The binder covers a mixed surface of a YgiT-type zinc finger domain-containing protein from unclassified Candidatus Altiarchaeales. Strands, loops and a helical face contribute hydrophobic side chains interspersed with glutamates. The binder is a nanobody, numbered sequentially along its chain rather than by an antibody scheme.

Target sequence: MKKCAICGWKVKHKKVDIPALLKNKLLMIREVPADVCCECEEIYYTLEVARKLEAIEDKFMQGTIKPAPLKNAYELPLPA

Starting nanobody: QVQLVESGGRLVQTGGSLRLSCAASGDTSRLYRMGWFRQAPGKEREFVAAIELILGSTYYADSVAGRFTISRDNAKNTVALQMNSLKPEDTAIYYCAADGRYRTPDELYYWGQGTQVTVSS

A model of the two together, with the target as the first chain:
């Protein structure tokens, strides 16, 4: 796509890393081809890629794929 | 499939306030964002406000920032748009919209049927 569907500005085609919070699990999906708006930073996928991402999420939640452990991930509760 | 039903659109005076509501029903488990767009006669549809359903982050168009507030009631899959300090240029059909995590250009949003907001001078 040439222009952002929300704000009308230029998009750039690049690969992005997508964190997915799925119930109580965090999945990082790396090197996903996407169009990213230069102004509002909205991310757009082709239908084919979006379907692959949904299928990956489903398989992960079902336990049929075993991703590698995520390194350098941290959790910090907000102090009282 | 997801159904969105808007309510609350009506005629108000300049400087007035109005609260729009949108209820989502159906297969809502994959919804990632909900928000509002508007379309005035003879103009392109424009973004108004959105809220991310997991993180709660909110986003506003510059033309409404500081006047409009989007909020969510997680117990009812409902979002609301509180519109304060209304101006005649806010007159439009307001559409509730929702999408999943992975937006595509060909299927951007589930859409409601719209609710008319008219701001008179």
């Amino acid at each position: 796509m040439k222009k952002c569907a929300i704000c009308g500005w230029k998009v750039k085609h690049k690969k992005v890393d997508i964190p997915a919070l799925l119930k109580n699990k965090l999945l990082m999906i790396r090197e996903v081809p996407a169009d990213v708006c230069c102004e509002c930073e909205e991310i757009y996928y082709t239908l084919e890629v979006a379907r692959k991402l949904e299928a990956i999420e489903d398989k992960f939640m079902q336990g049929t794929i075993k991703p590698a452990p995520l390194k350098n991930a941290y959790e910090l509760p907000l102090p009282a | 499939q997801v159904q969105l039903v808007e309510s609350g659109g009506r005629l108000v005076q300049t400087g007035g306030s109005l609260r729009l509501s949108c209820a989502a029903s159906g297969d809502t488990s994959r919804l990632y964002r909900m928000g509002w767009f508007r379309q005035a006669p003879g103009k392109e549809r424009e973004f108004v406000a959105a809220i991310e359903l997991i993180l709660g982050s909110t986003y506003y168009a510059d033309s409404v920032a500081g006047r409009f507030t989007i909020s969510r009631d997680n117990a009812k899959n409902t979002v609301a748009l509180q519109m304060n300090s209304l101006k005649p240029e806010d007159t439009a059909i307001y559409y509730c919209a929702a999408d999943g995590r992975y937006r595509t250009p060909d299927e951007l949003y589930y859409w409601g049927q719209g609710t008319q907001v008219t701001v008179s001078s």

Every structure and outcome here is computed, and none is measured in a laboratory. Each step makes substitutions in the parent sequence, the best nanobody up to that point, and is judged against it.

## Step 1: Y102→P + L108→G

This CDR3 pair is predicted to bind worse than the starting nanobody. Neither sequence settles into a reliable placement on the target, so contacts cannot explain the difference. The parent sequence stays.

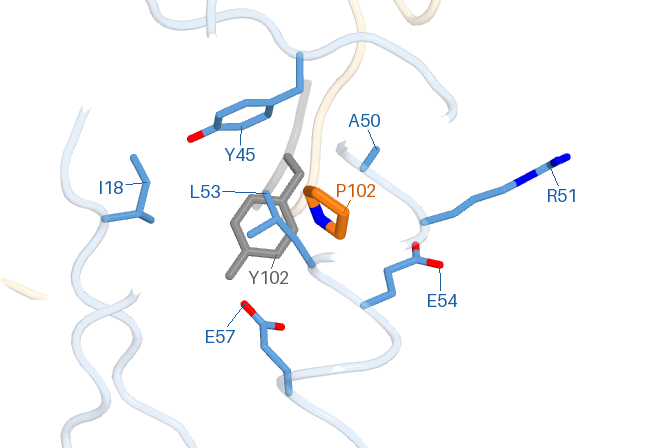
Y102→P with target Y45, L53, E54 and E57, showing the old side chain in gray, the new in orange and target residues in blue. In every panel, a dashed line is a polar contact in that particular model; the text goes by what most predictions agree on, which may be fewer bonds.

## Step 2: R101→K

The predicted effect of R101→K is positive, and it is carried forward. A defined pose emerges, with this CDR3 lysine forming a salt bridge to E57 on the target's helix. Arginine is also positively charged, so charge alone does not explain the gain.

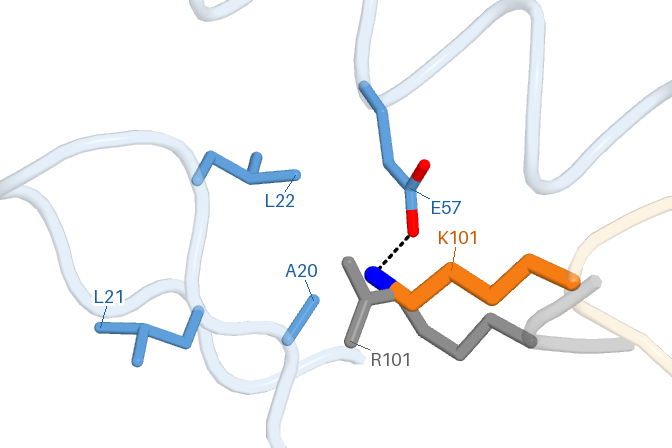
R101→K with target L21, L22 and E57.

## Step 3: D99→R + G100→Q

With both CDR3 substitutions, the nanobody is predicted to bind more tightly and becomes the parent sequence. D99 has no lasting contact, whereas R99 lies against target E42 and forms a salt bridge with it. Q100 loses glycine's faint touch on target E54.

The pose also moves. Binder R33 gains hydrogen bonds to the target backbone at C40 and E41, binder R30 switches from target D58 to E54, and binder R103 leaves E42. Reversing a negative charge near glutamates plausibly helps, though neither substitution is tested alone.

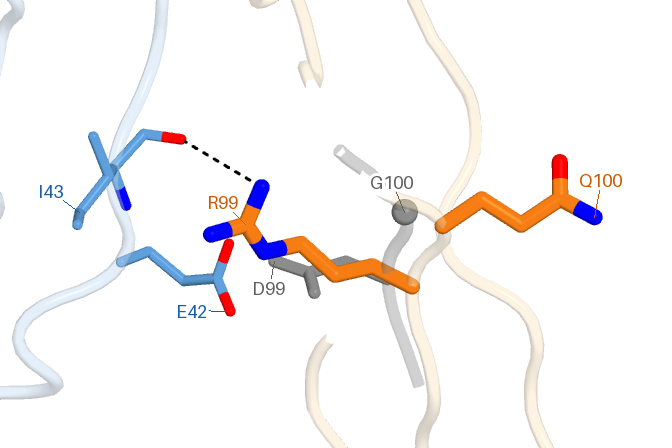
D99→R + G100→Q with target E42 and I43, the old binder overlaid on the new pose.

## Step 4: Y102→W + Y109→I

This CDR3 variant underperforms badly in silico and is dropped. W102 keeps the tyrosine's contacts with target Y45, A50, L53, E54 and E57, and also reaches I18 and I29. I109 still touches target I6 but loses the packing and hydrogen bond with E42. Either change could be responsible, and wider contact evidently does not guarantee improvement.

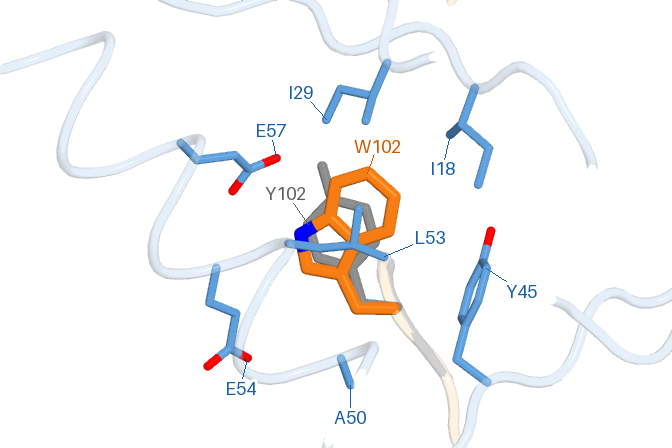
Y102→W with target I18, I29, L53 and E57.

## Step 5: Y109→K

Y109→K is expected to give a much weaker binder and is not kept. The tyrosine rests against target I6 and E42, hydrogen-bonding to the latter, while the lysine variant has no dependable pose. A charged side chain may fit poorly beside hydrophobic I6, even with a glutamate nearby.

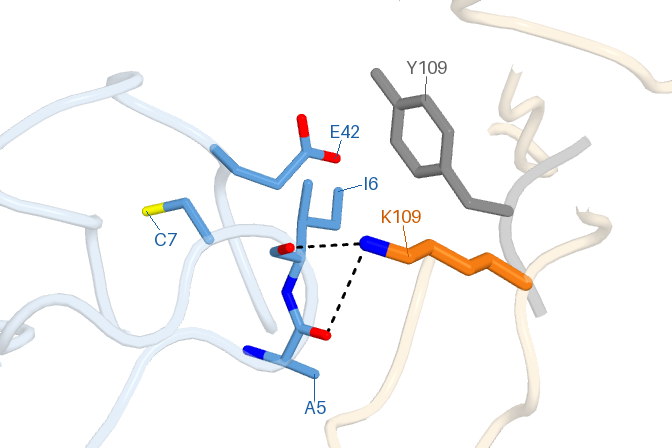
Y109→K with target I6 and E42.

## Step 6: L55→V + Y59→L

The predicted effect of these CDR2 substitutions is strongly negative, so the parent sequence stands. Binder L55 normally meets target P19 and L26, and binder Y59 leans on target E41. The variant cannot be placed reliably. Both side chains shrink, but their effects cannot be separated.

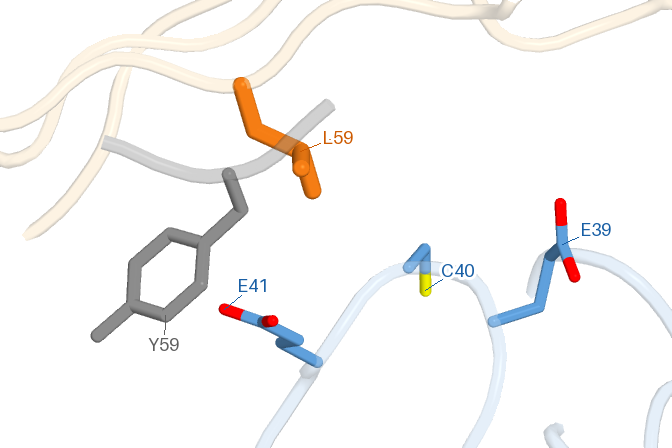
Y59→L with target E39, C40 and E41.

## Step 7: R33→M

With R33→M in CDR1, the design is predicted to bind far worse and is discarded. The arginine hydrogen-bonds to the target backbone at C40 and E41, lies along E42 and forms a salt bridge with it. Methionine is long and flexible but lacks the charge and hydrogen-bond donors, which probably explains why the pose becomes uncertain.

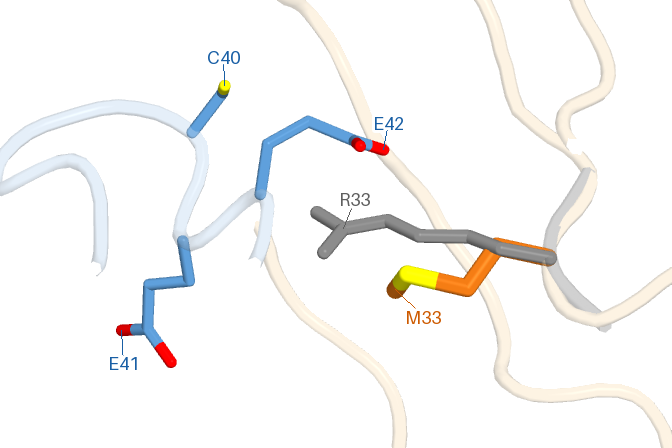
R33→M overlaid on the earlier pose, with target C40, E41 and E42.

## Step 8: R30→K + Y109→S

Predicted binding is essentially unchanged by this pair, and the parent sequence is retained. K30, in CDR1, loses the salt bridge to target E54, and S109 only grazes target I6. Binder R99 gains packing with I6 and binder R103 with E42, perhaps compensating, while binder K101 packs less against target E57. The tyrosine at 109 is therefore replaceable in at least this setting.

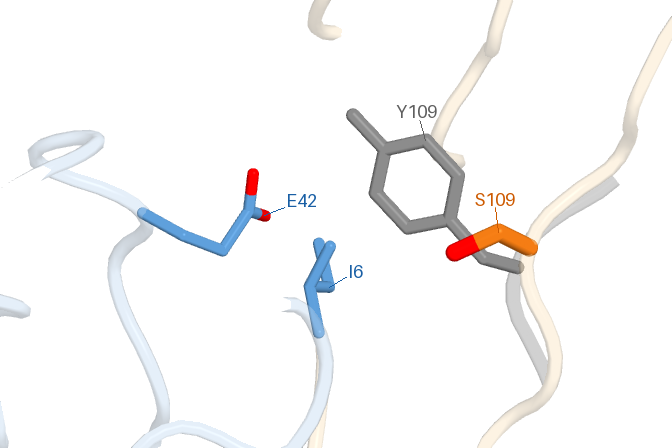
Y109→S with target I6 and E42.

## Step 9: Y32→L + Y109→L

The double leucine variant is predicted to bind much more weakly and is set aside. Binder Y32, in CDR1, only brushes target I18 and P19, while binder Y109 engages I6 and E42. With both rings gone, no clear pose remains, and neither substitution can be singled out.

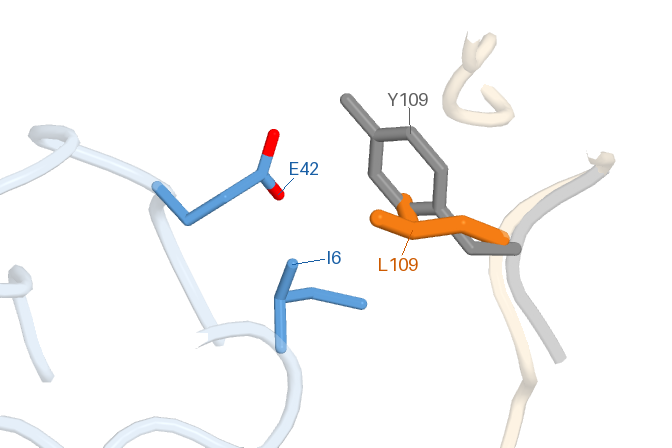
Y109→L overlaid on the earlier pose, with target I6 and E42.

## Step 10: R33→Y + Y109→I

In silico, this pair underperforms by a wide margin and is rejected. Binder R33 and Y109 both make polar contacts with target E42, and the variant has no well-defined placement. Tyrosine cannot supply arginine's salt bridge, nor isoleucine tyrosine's hydrogen bond, so either loss may matter.

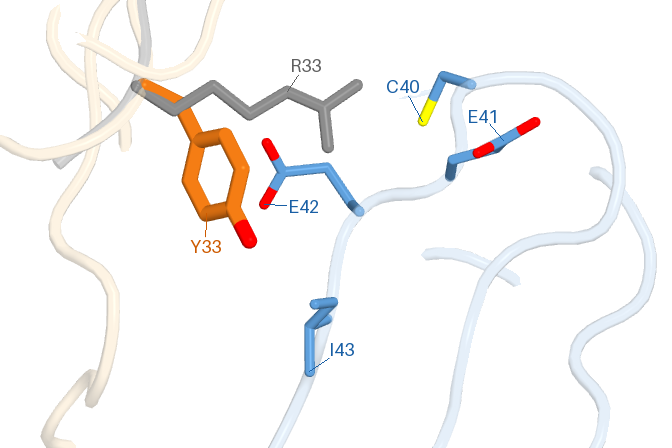
R33→Y overlaid on the earlier pose, with target C40, E41 and E42.

## Step 11: Y32→L + Y109→I

A far weaker binder is expected from this combination, which is not carried forward. The parent's light contact with target I18 and P19 and its hold on I6 and E42 give way to an uncertain pose. Alongside binder L32, isoleucine at 109 fares poorly just as leucine does.

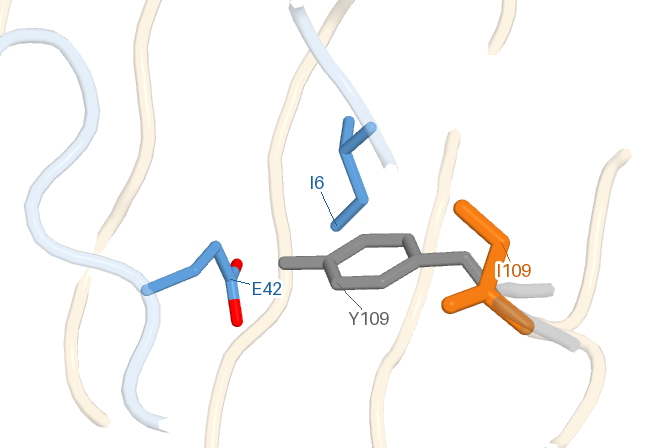
Y109→I with target I6 and E42.

## Step 12: Y59→I + L108→G

Together, these substitutions outperform the parent sequence in silico and are adopted. I59 lies against target E41 as the tyrosine does, and binder position 108 makes no persistent contact either way. Binder R99 gains packing with target Y44, while binder K101, Y102 and R103 lose packing with target E57, Y45 and Y44, respectively. These contacts do not readily explain the gain, though glycine may let CDR3 settle differently.

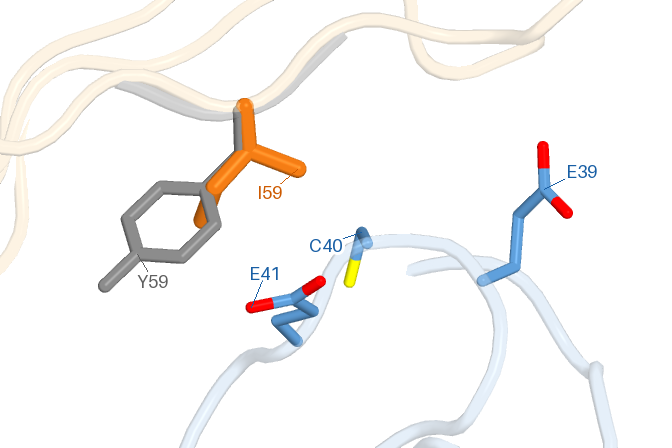
Y59→I with target E39, C40 and E41.

## Step 13: R33→H + I59→R

Here the predicted effect is sharply negative, and the parent sequence stays. Binder R33 holds target C40, E41 and E42, and binder I59 touches E41, but the variant has no trustworthy pose. Histidine is shorter and usually neutral, and an added arginine at 59 does not rescue the design.

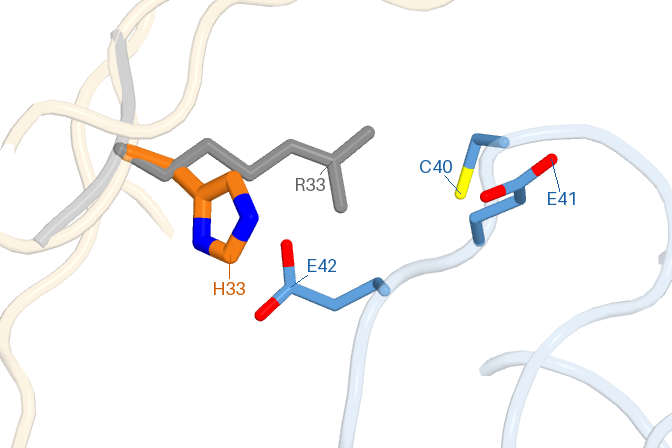
R33→H overlaid on the earlier pose, with target C40, E41 and E42.

## Step 14: R33→K + Y102→I

This variant is predicted to bind much worse and is dropped. Its placement is unresolved. Lysine keeps the charge of binder R33 but lacks the broad guanidinium group that can donate hydrogen bonds in several directions. Isoleucine removes the ring that meets target L53, E54 and E57, along with the hydroxyl that can bond to E57. Either could be costly.

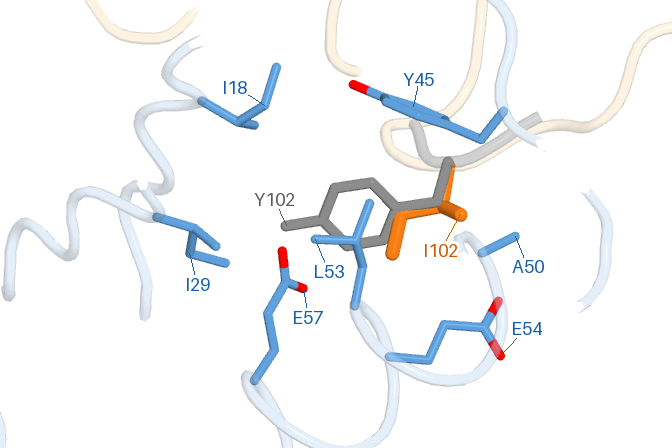
Y102→I with target L53, E54 and E57.

## Step 15: R33→H + I59→Y

The nanobody is expected to be a much weaker binder with this pair, so neither change is kept. Again no reliable pose forms. Tyrosine at 59 sits against target E41 in earlier parent sequences, which points suspicion toward the loss of binder R33 and its hold on target C40, E41 and E42.

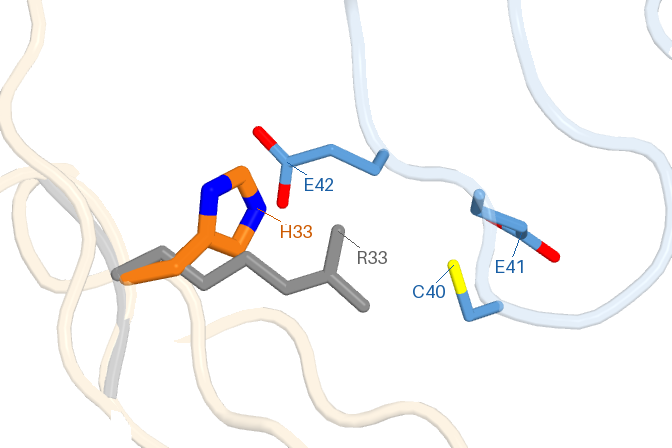
R33→H overlaid on the earlier pose, with target C40, E41 and E42.

## Step 16: I54→N

I54→N in CDR2 has a large negative predicted effect and is discarded. The isoleucine nestles against target P19 and L21, whereas the asparagine variant cannot be positioned with confidence. A polar amide is probably a poor match for this hydrophobic strand surface.

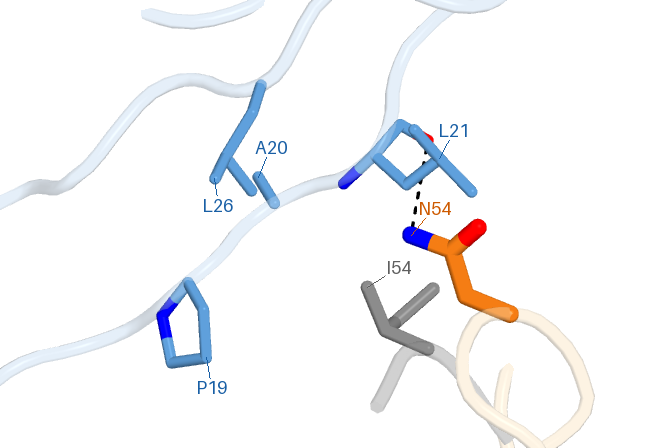
I54→N with target P19, A20, L21 and L26.

## Step 17: S57→R + K101→R

This pair is predicted to bind better and is carried forward. In CDR2, S57 has no stable partner, but R57 forms a salt bridge with target E41. R101 restores the starting residue and keeps the bridge to target E57. Binder R30 also gains a bridge to E57, and binder I54 reaches target A20. The charge pair at E41 is a plausible contributor, although it is not isolated.

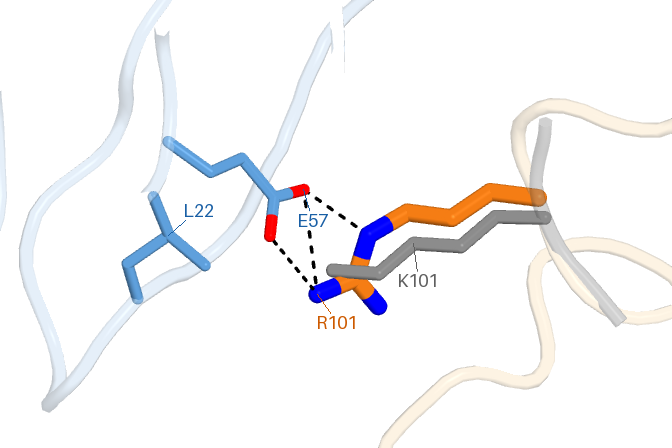
K101→R with target L22 and E57.

## The resulting design

The best design overall comes from step 17: QVQLVESGGRLVQTGGSLRLSCAASGDTSRLYRMGWFRQAPGKEREFVAAIELILGRTIYADSVAGRFTISRDNAKNTVALQMNSLKPEDTAIYYCAARQRYRTPDEGYYWGQGTQVTVSS

It differs from the start by S57→R + Y59→I + D99→R + G100→Q + L108→G. It is predicted to bind far better than the starting nanobody, with a confidently modelled interface.

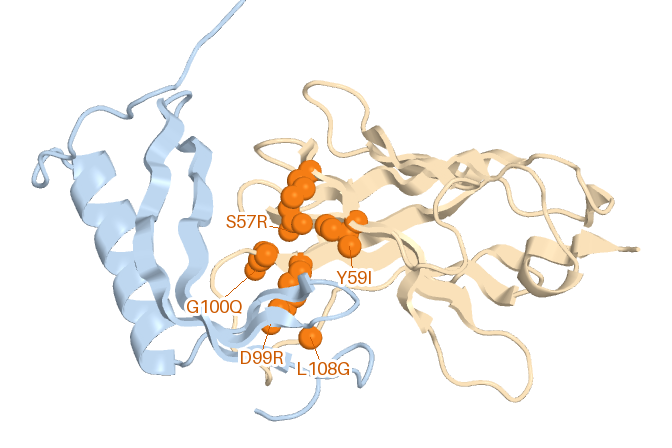
The whole final complex, with the target in pale blue, the binder in pale orange and side chains that differ from the start as orange spheres.

## What the target wants

The predictions favor positive side chains facing the target's glutamates. Binder R33 and R99 pair with target E42, and binder R57 with target E41. Binder R30, R101 and R103 serve target E54 and E57 on the helix, with lysine also workable at 101. Arginine at 33 has the strongest support, since it also bonds to the target backbone and every variant replacing it fares far worse.

Between the charges, the predictions favor hydrophobic and aromatic contact. Binder I54 and L55 cover the strand around target P19, and binder Y102 meets target I18 and the helix while hydrogen-bonding to E57. Binder Y109 spans target I6 and E42, with framework F37 and W111 also against I6. Binder Y32 ends up hydrogen-bonded to E42.

The clearest substitutions to avoid, each tested alone, are methionine at 33, asparagine at 54 and lysine at 109, the last showing that positive charge is not welcome everywhere. Aliphatic replacements at 32, 102 and 109 also fare poorly in the models, but only in combinations, so the case against each is less certain.